# Editing a nanobody against a DUF3006 protein

The target is a DUF3006 domain-containing protein from Bacillota.

Target sequence: MHTGIIDRFENRFAIIEYKDGSTKVMKKTRLPSDAQIGDQLFFHDDHSITIDTMGTAQLKKEIDTLADDLFEE

Starting nanobody, numbered sequentially along the chain: QVQLVESGGGLVQAGGSLRLSCAASGRTSSIYVAGWFRQAPGKEREFVAVVWLGSGTTDYAHSVKGRFTISRDNAKNTVYLQMNSLKPEDTAVYYCAVLARSSLGKIEAYWGQGTQVTVSS

Here is the predicted structure of the unmutated complex.
Amino acid sequence: MHTGIIDRFENRFAIIEYKDGSTKVMKKTRLPSDAQIGDQLFFHDDHSITIDTMGTAQLKKEIDTLADDLFEE
Amino acid sequence: QVQLVESGGGLVQAGGSLRLSCAASGRTSSIYVAGWFRQAPGKEREFVAVVWLGSGTTDYAHSVKGRFTISRDNAKNTVYLQMNSLKPEDTAVYYCAVLARSSLGKIEAYWGQGTQVTVSS
């Protein structure tokens, strides 16, 4: 099992960024139907893909903290 | 490494409009948040606008709310600032900034070099 983040969608494809900074292109139909840009994903050994809800929330908190500190009046 | 280049600045009459662009280039990782700042001569740099690229949530400095709109294209490679009803006090160098993942895996801020906006009365 490994993890990646949905970077963006292009047409029928999703661009996934892995922890090592590399990217991979895959069809959107491979992803959970509720997957969104910024979601962290689990890539399971049986080739299934699920949303890492806790990891997604942790990343969002880190980004929000940095953004609130940087982009303030 | 993300490189940011602003464009679209220039001289405009009060009441006019300009659209600034910030293009990300080079080998880019995920960009999570993008925003604009400005700095007038003799003043500190100030926040203007920000957008979270995942949610689309935006926020603005009070002085520009209702006049400026931040947006981006679907490919995440360009961020825009539409500036309407421009006033002489909007005169400044405008900088774009993003939060993006570095090659070492950290989320860091990256800055452009700036584009001059001059609003004449």
């Amino acid at each position: 099992m490994h993890t990646g983040i949905i970077d963006r969608f292009e047409n029928r494809f999703a661009i996934i960024e892995y922890k090592d900074g590399s990217t991979k292109v895959m069809k959107k139909t491979r992803l959970p139907s509720d997957a969104q840009i910024g979601d962290q994903l689990f890539f399971h050994d049986d080739h299934s893909i699920t949303i890492d809800t806790m990891g997604t929330a942790q990343l969002k908190k880190e980004i929000d903290t940095l953004a609130d500190d940087l982009f303030e009046e | 490494q993300v490189q940011l280049v602003e464009s679209g600045g220039g001289l405009v009459q009060a009441g006019g409009s300009l659209r600034l662009s910030c293009a990300a280039s080079g080998r880019t990782s995920s960009i999570y948040v993008a925003g604009w700042f400005r700095q007038a001569p003799g003043k500190e740099r100030e926040f203007v606008a920000v957008v979270w690229l995942g949610s689309g949530t935006t926020d603005y400095a009070h002085s520009v709310k209702g006049r400026f709109t931040i947006s981006r294209d679907n490919a995440k490679n360009t961020v825009y600032l539409q500036m309407n009803s421009l006033k002489p006090e909007d005169t400044a160098v405008y900088y774009c900034a993003v939060l993006a993942r570095s090659s070492l895996g950290k989320i860091e801020a990256y800055w452009g070099q700036g584009t001059q906006v001059t609003v004449s009365s």

All structures and outcomes here are computed predictions rather than measurements.

## Round 1: I107M

The binder's I107, in CDR3, rests against L59, E62, I63 and L66 on the target's helix. Judge the I107M variant: does predicted binding drop?

Result: Yes, it drops sharply, so the starting design remains the reference, our best so far. No reliable bound structure emerges. Methionine is also hydrophobic, but may be too long or flexible here.

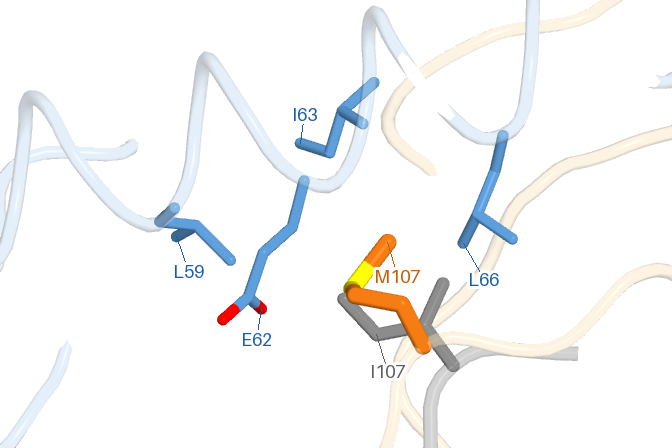
I107M beside target L59, E62, I63 and L66, with the old side chain gray, the new one orange and target residues blue. Here and below, any dashes link polar atoms that lie close in one sampled model; the text follows the consensus of the predictions, so the two can differ.

## Round 2: G105D

The binder's G105, in CDR3, has no consistent contact with the target. Is it true that G105D would leave binding unaffected?

Result: No, binding is predicted to rise, and this variant becomes the reference. D105 forms a salt bridge with target K19. Binder R101 now meets target I5 and pairs with D7 and E17, while binder I107 loses target E62. The gain may come from both the new charge pair and a repositioned loop.

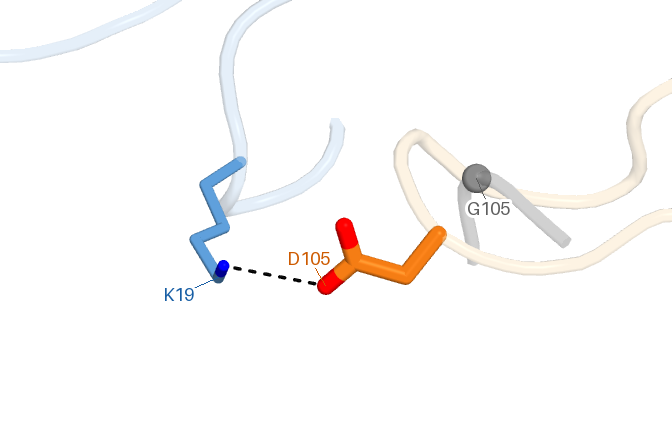
G105D near target K19, with the old binder laid onto the new pose.

## Round 3: S29R

In CDR1, the binder's S29 hydrogen-bonds to target D7, including its backbone. Is the S29R variant predicted to be the better binder here?

Result: No, it is predicted worse, and serine stays. Arginine trades those bonds for a salt bridge with target E17. Binder F47 picks up target E73, and binder L104 loses target G4. The new pairing apparently cannot replace serine's close fit to D7.

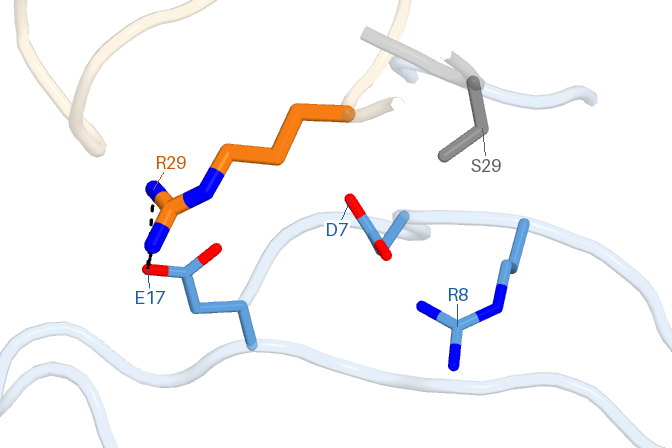
S29R with target D7, R8 and E17.

## Round 4: V33I

The binder's V33, in CDR1, nestles against target A67 and F71. Does V33I bring about stronger predicted binding than the reference's?

Result: No, predicted binding weakens greatly, and valine stays. The variant cannot be placed on the target with confidence. Isoleucine adds just one carbon, which suggests there is little spare room.

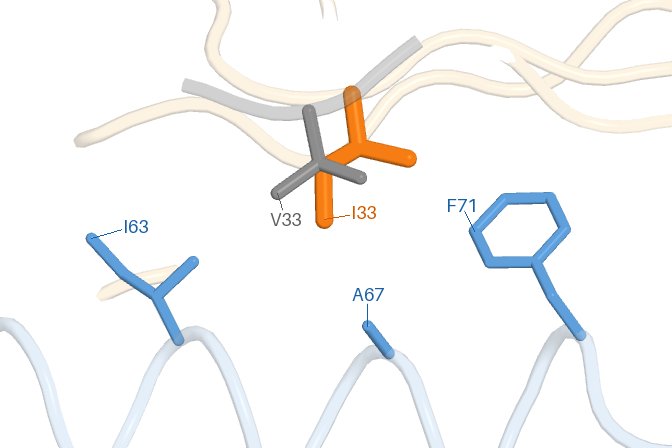
V33I with target I63, A67 and F71.

## Round 5: L99V

The binder's L99, in CDR3, touches a hydrophobic patch formed by target L66, A67, L70 and F71. Can L99V be regarded as beneficial for engaging the target?

Result: Yes, it is predicted to be beneficial, making L99V+G105D the reference. Valine keeps target L66 and A67 but gives up L70 and F71, and binder F47 gains target E73. A shorter side chain may let the surrounding surfaces settle together, even though it touches less itself.

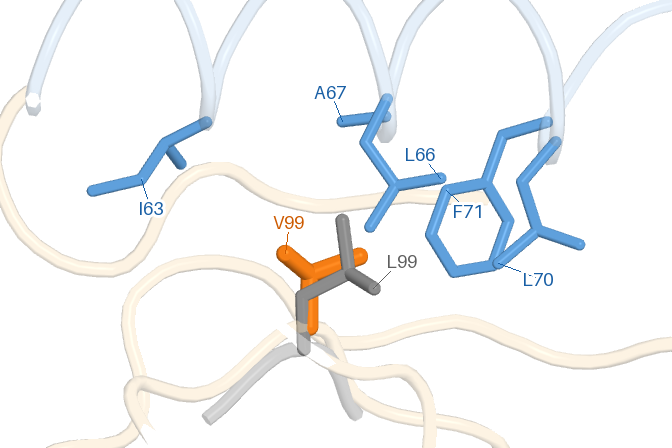
L99V with target I63, L66, A67, L70 and F71.

## Round 6: R101I

In CDR3, the binder's R101 lies against target I5 and forms salt bridges with D7 and E17, all on strands. Judge the R101I variant: does predicted binding drop?

Result: Yes, it drops steeply, and the edit is discarded. The model finds no convincing complex. Isoleucine offers hydrophobic surface but no charge, probably leaving the target's acids without this partner.

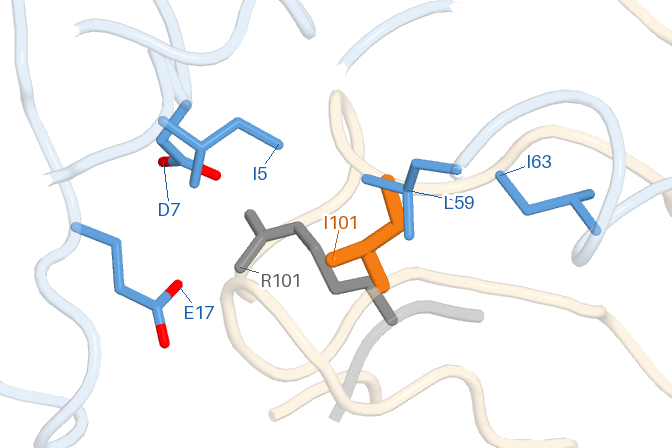
R101I with target I5, D7, E17, L59 and I63.

## Round 7: V99E

The binder's V99 sits on target L66 and A67. Is it true that V99E would leave binding unaffected?

Result: No, binding is expected to fall a long way, so valine remains. The bound arrangement becomes uncertain. Burying a charged glutamate against this nonpolar patch is likely to be costly.

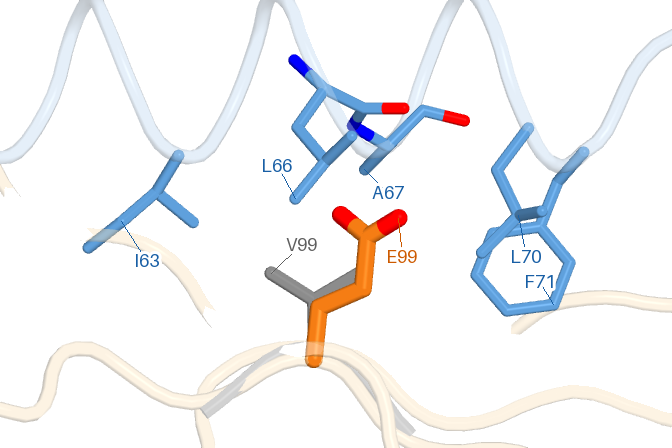
V99E overlaid on the earlier pose, with target I63, L66, A67, L70 and F71.

## Round 8: A34I

The binder's A34, in CDR1, only grazes target F71. Is the A34I variant predicted to be the better binder here?

Result: No, it is predicted comparable, and the reference stands. Isoleucine likewise just brushes F71. Elsewhere, binder S29 meets target R8, binder L104 meets target Y18, and the bridge from binder D105 to target K19 shows up again, without net benefit. Side chain 34 probably points away from the interface.

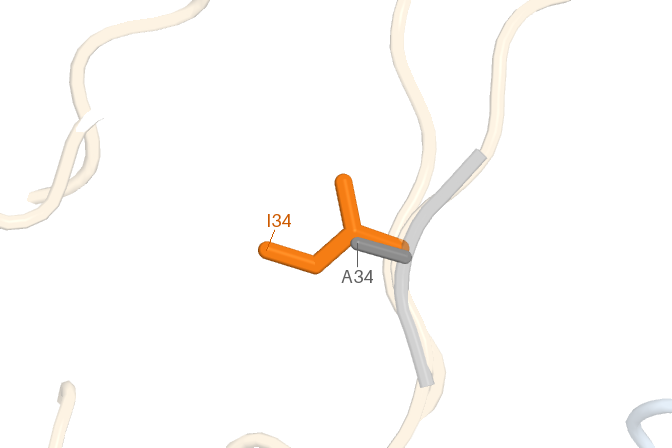
A34I, with no target residue close enough to draw.

## Round 9: G35R

Next along CDR1, the binder's G35 makes only glancing contact with target F71. Does G35R give stronger predicted binding than the reference has?

Result: No, predicted binding weakens severely, and glycine stays. No dependable complex is obtained. Glycine's lack of a side chain may leave space for the target's F71 ring, which arginine would crowd.

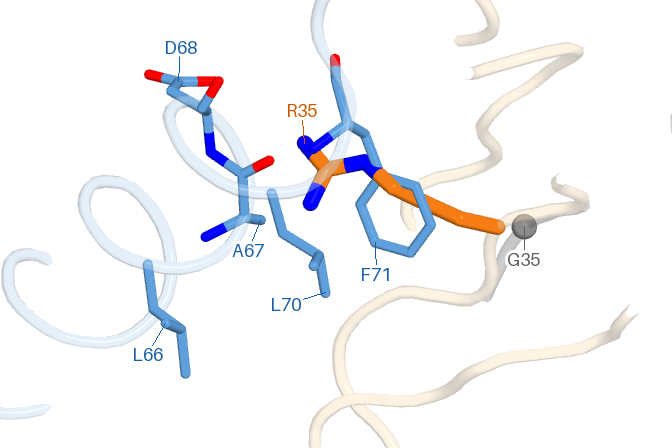
G35R overlaid on the earlier pose, with target L66, A67, D68, L70 and F71.

## Round 10: R27Y

The binder's R27, in CDR1, forms a salt bridge with target E17. Can R27Y be regarded as helpful for engaging the target?

Result: No, it is predicted to be highly detrimental and is set aside. The nanobody's placement becomes unclear. Tyrosine can hydrogen-bond, but presumably cannot stand in for a positive charge.

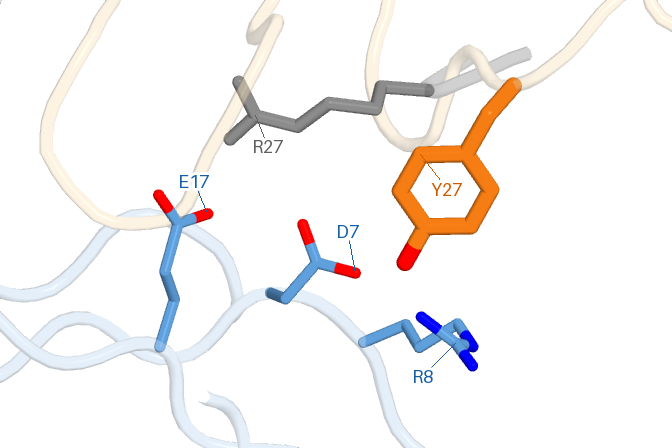
R27Y overlaid on the earlier pose, with target D7, R8 and E17.

## Round 11: L104D

The binder's L104, in CDR3, lies across target G4, I5 and K19. Judge the L104D variant: does predicted binding drop?

Result: Yes, it drops heavily, and leucine stays. Aspartate makes no lasting target contact. Binder S29 and R101 lose their bonds to target D7, and R101 also leaves target I5, although binder Y32 gains target L59. Leucine seems to anchor the loop on the target's strands.

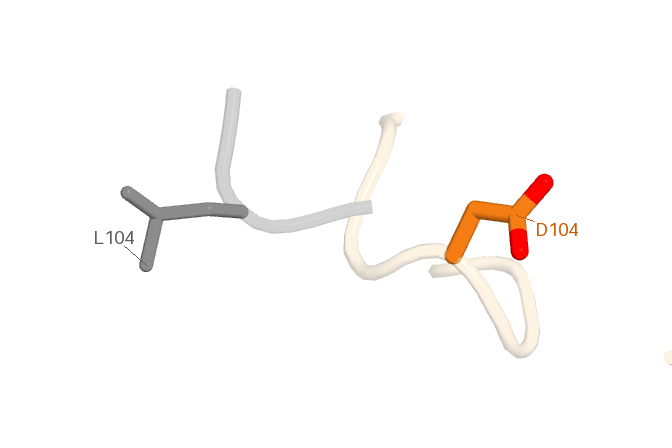
L104D, with the old binder laid onto the new pose and no target residue close enough to draw.

## Round 12: R27S

Back in CDR1, serine replaces the binder arginine that pairs with target E17. Is it true that R27S would leave binding unaffected?

Result: No, modelled binding falls sharply, so arginine remains. There is no trustworthy structure to inspect. With both a large and a small neutral replacement faring badly, lost charge is the likeliest cause.

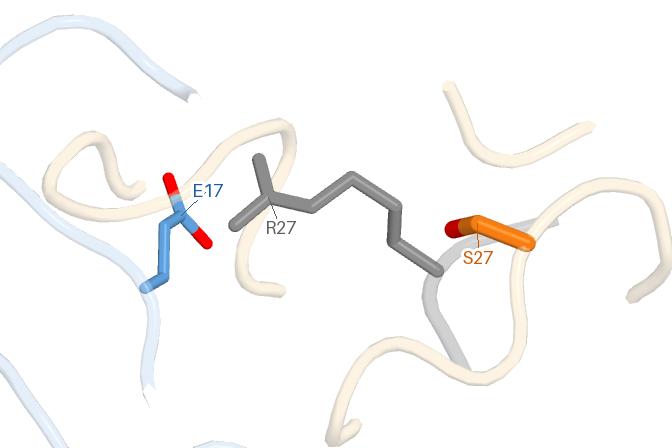
R27S overlaid on the earlier pose, with target E17.

## Round 13: S29R

In the reference, which now includes L99V, binder S29 touches and hydrogen-bonds to target D7. Is the S29R variant predicted to be the better binder here?

Result: No, it is predicted far worse, and serine stays. This time no clear binding mode appears. Both attempts suggest that a small hydrogen-bonding side chain suits this spot better than a long cation, despite the nearby acids.

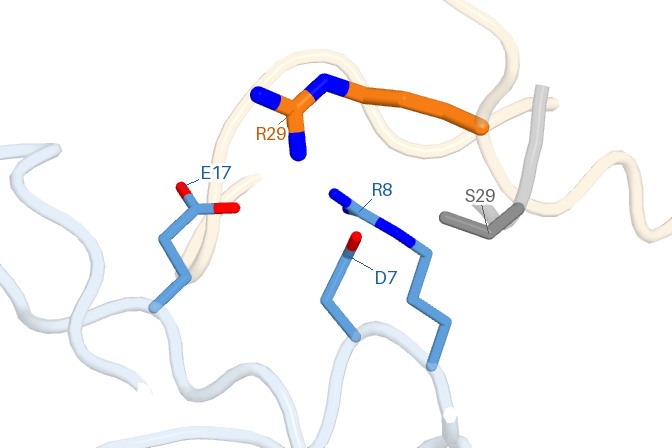
S29R overlaid on the earlier pose, with target D7, R8 and E17.

## Round 14: L104G

Glycine removes the binder side chain that covers target G4, I5 and K19. Does L104G bring about stronger predicted binding than the reference's?

Result: No, predicted binding weakens greatly, and leucine is retained. Glycine has no stable hold on the target. Since it adds no charge, lost hydrophobic packing could explain both this result and L104D.

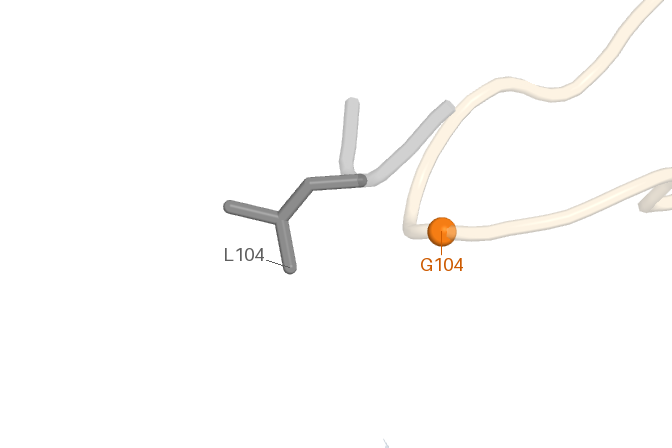
L104G, with the old binder laid onto the new pose and no target residue close enough to draw.

## Round 15: I107F

The binder's I107 contacts target L59, I63 and L66. Can I107F be regarded as beneficial for engaging the target?

Result: No, it is predicted to be very detrimental and is not kept. The complex cannot be modelled reliably. As with methionine, the side chain may reach too far to fit against the helix.

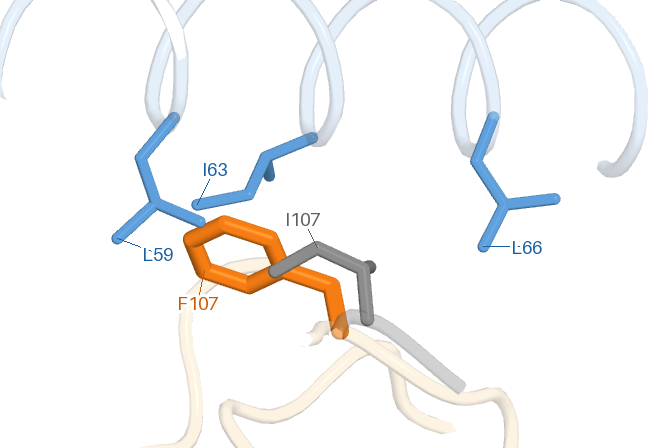
I107F overlaid on the earlier pose, with target L59, I63 and L66.

## Round 16: R101G

The binder's R101 touches target I5 and pairs with D7 and E17. Judge the R101G variant: does predicted binding drop?

Result: Yes, by a wide margin, so arginine stays. The prediction yields no credible bound position. Glycine removes both charge and packing surface, and may also loosen CDR3.

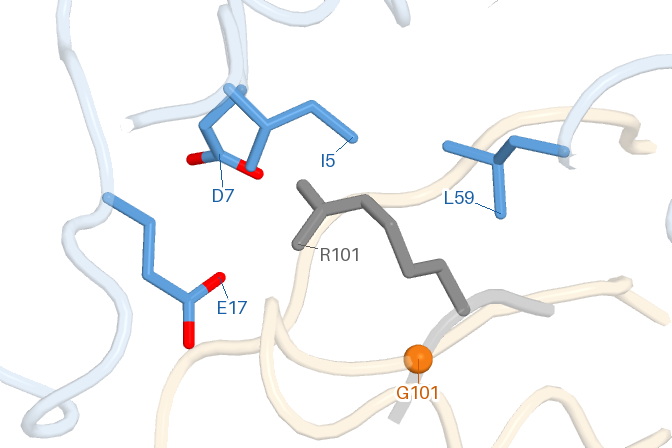
R101G with target I5, D7, E17 and L59.

## Round 17: A109M

The binder's A109, in CDR3, lightly brushes target L66 and L70. Is it true that A109M would leave binding unaffected?

Result: No, computed binding falls steeply, and alanine stays. How the variant would sit is unresolved. Methionine may overfill a narrow gap beside the target's helix.

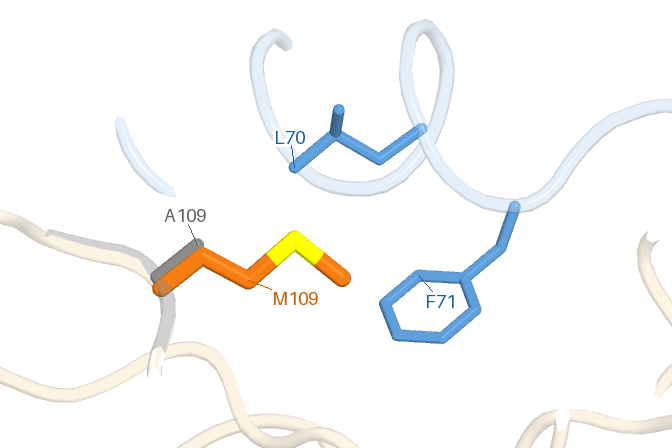
A109M with target L70 and F71.

## Round 18: I107V

Valine trims a carbon from the binder's I107, which leans on target L59, I63 and L66. Is the I107V variant predicted to be the better binder here?

Result: Yes, it is predicted better and becomes the reference. V107 keeps target I63 and L66 and exchanges L59 for E62. Binder L104 gains contact with target T3 and Y18, plus a backbone hydrogen bond to Q40. Where longer or bulkier residues fared badly, a compact one may let CDR3 seat more closely.

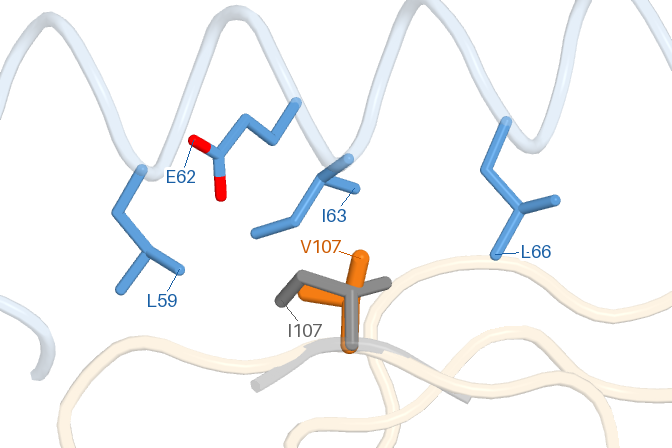
I107V with target L59, E62, I63 and L66.

## Round 19: R101K

The binder's R101 now lies against target I5 and L59 while bridging D7 and E17. Does R101K produce stronger predicted binding than the reference has?

Result: No, predicted binding weakens drastically, and arginine stays. No well-defined complex emerges. Lysine keeps the charge, so the site appears also to need arginine's broad, flat tip, which can bond to several partners at once.

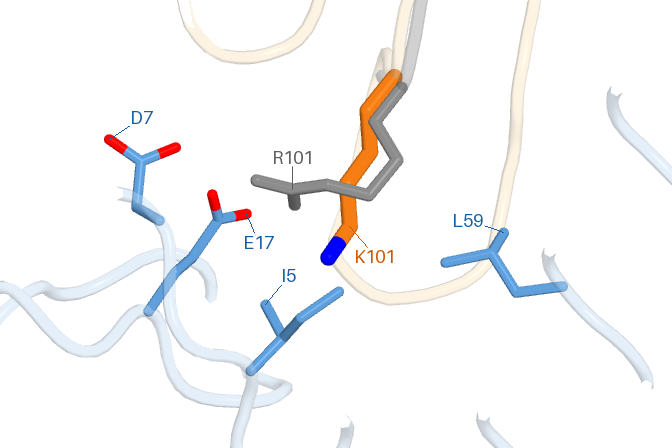
R101K overlaid on the earlier pose, with target I5, D7, E17 and L59.

## The final design: L99V+G105D+I107V

The best design overall is predicted to bind far better than the starting nanobody, with a confidently modelled interface.

Final sequence: QVQLVESGGGLVQAGGSLRLSCAASGRTSSIYVAGWFRQAPGKEREFVAVVWLGSGTTDYAHSVKGRFTISRDNAKNTVYLQMNSLKPEDTAVYYCAVVARSSLDKVEAYWGQGTQVTVSS

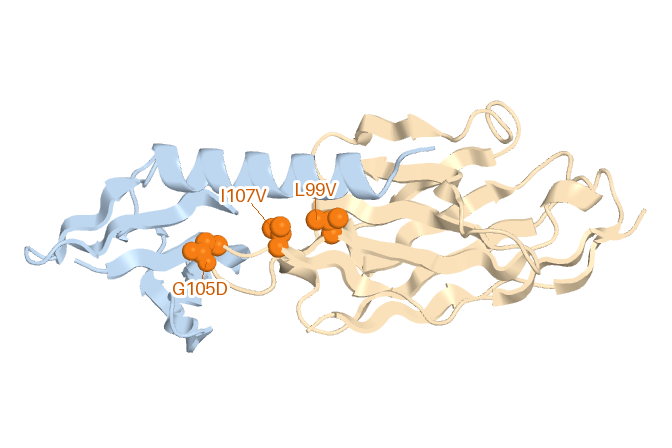
The final complex, with the target pale blue, the binder pale orange and the changed side chains as orange spheres.

## What this target wants from a binder

Along the target's helix and the F71 just beyond it, the predictions favor compact hydrophobic side chains: valine at binder positions 33, 99 and 107. The binder's aromatic Y32, F37, F47, W52 and W111, together with V50 and A97, complete this surface, though none was edited.

On the target's strands, the predictions favor binder R101 against D7 and E17, binder R27 against E17, and the binder's small S29 against D7. Binder position 104 is best served by leucine, covering the region around target I5. Aspartate is favored over glycine at binder position 105, although its bridge to target K19 is not among the final contacts, so its value may lie in shaping the loop.

The predictions argue against adding bulk at binder positions 29, 33, 35, 107 or 109, placing acids at 99 or 104, stripping the side chain from 104, or removing the charge at 27. At 101, even lysine is a poor substitute for arginine.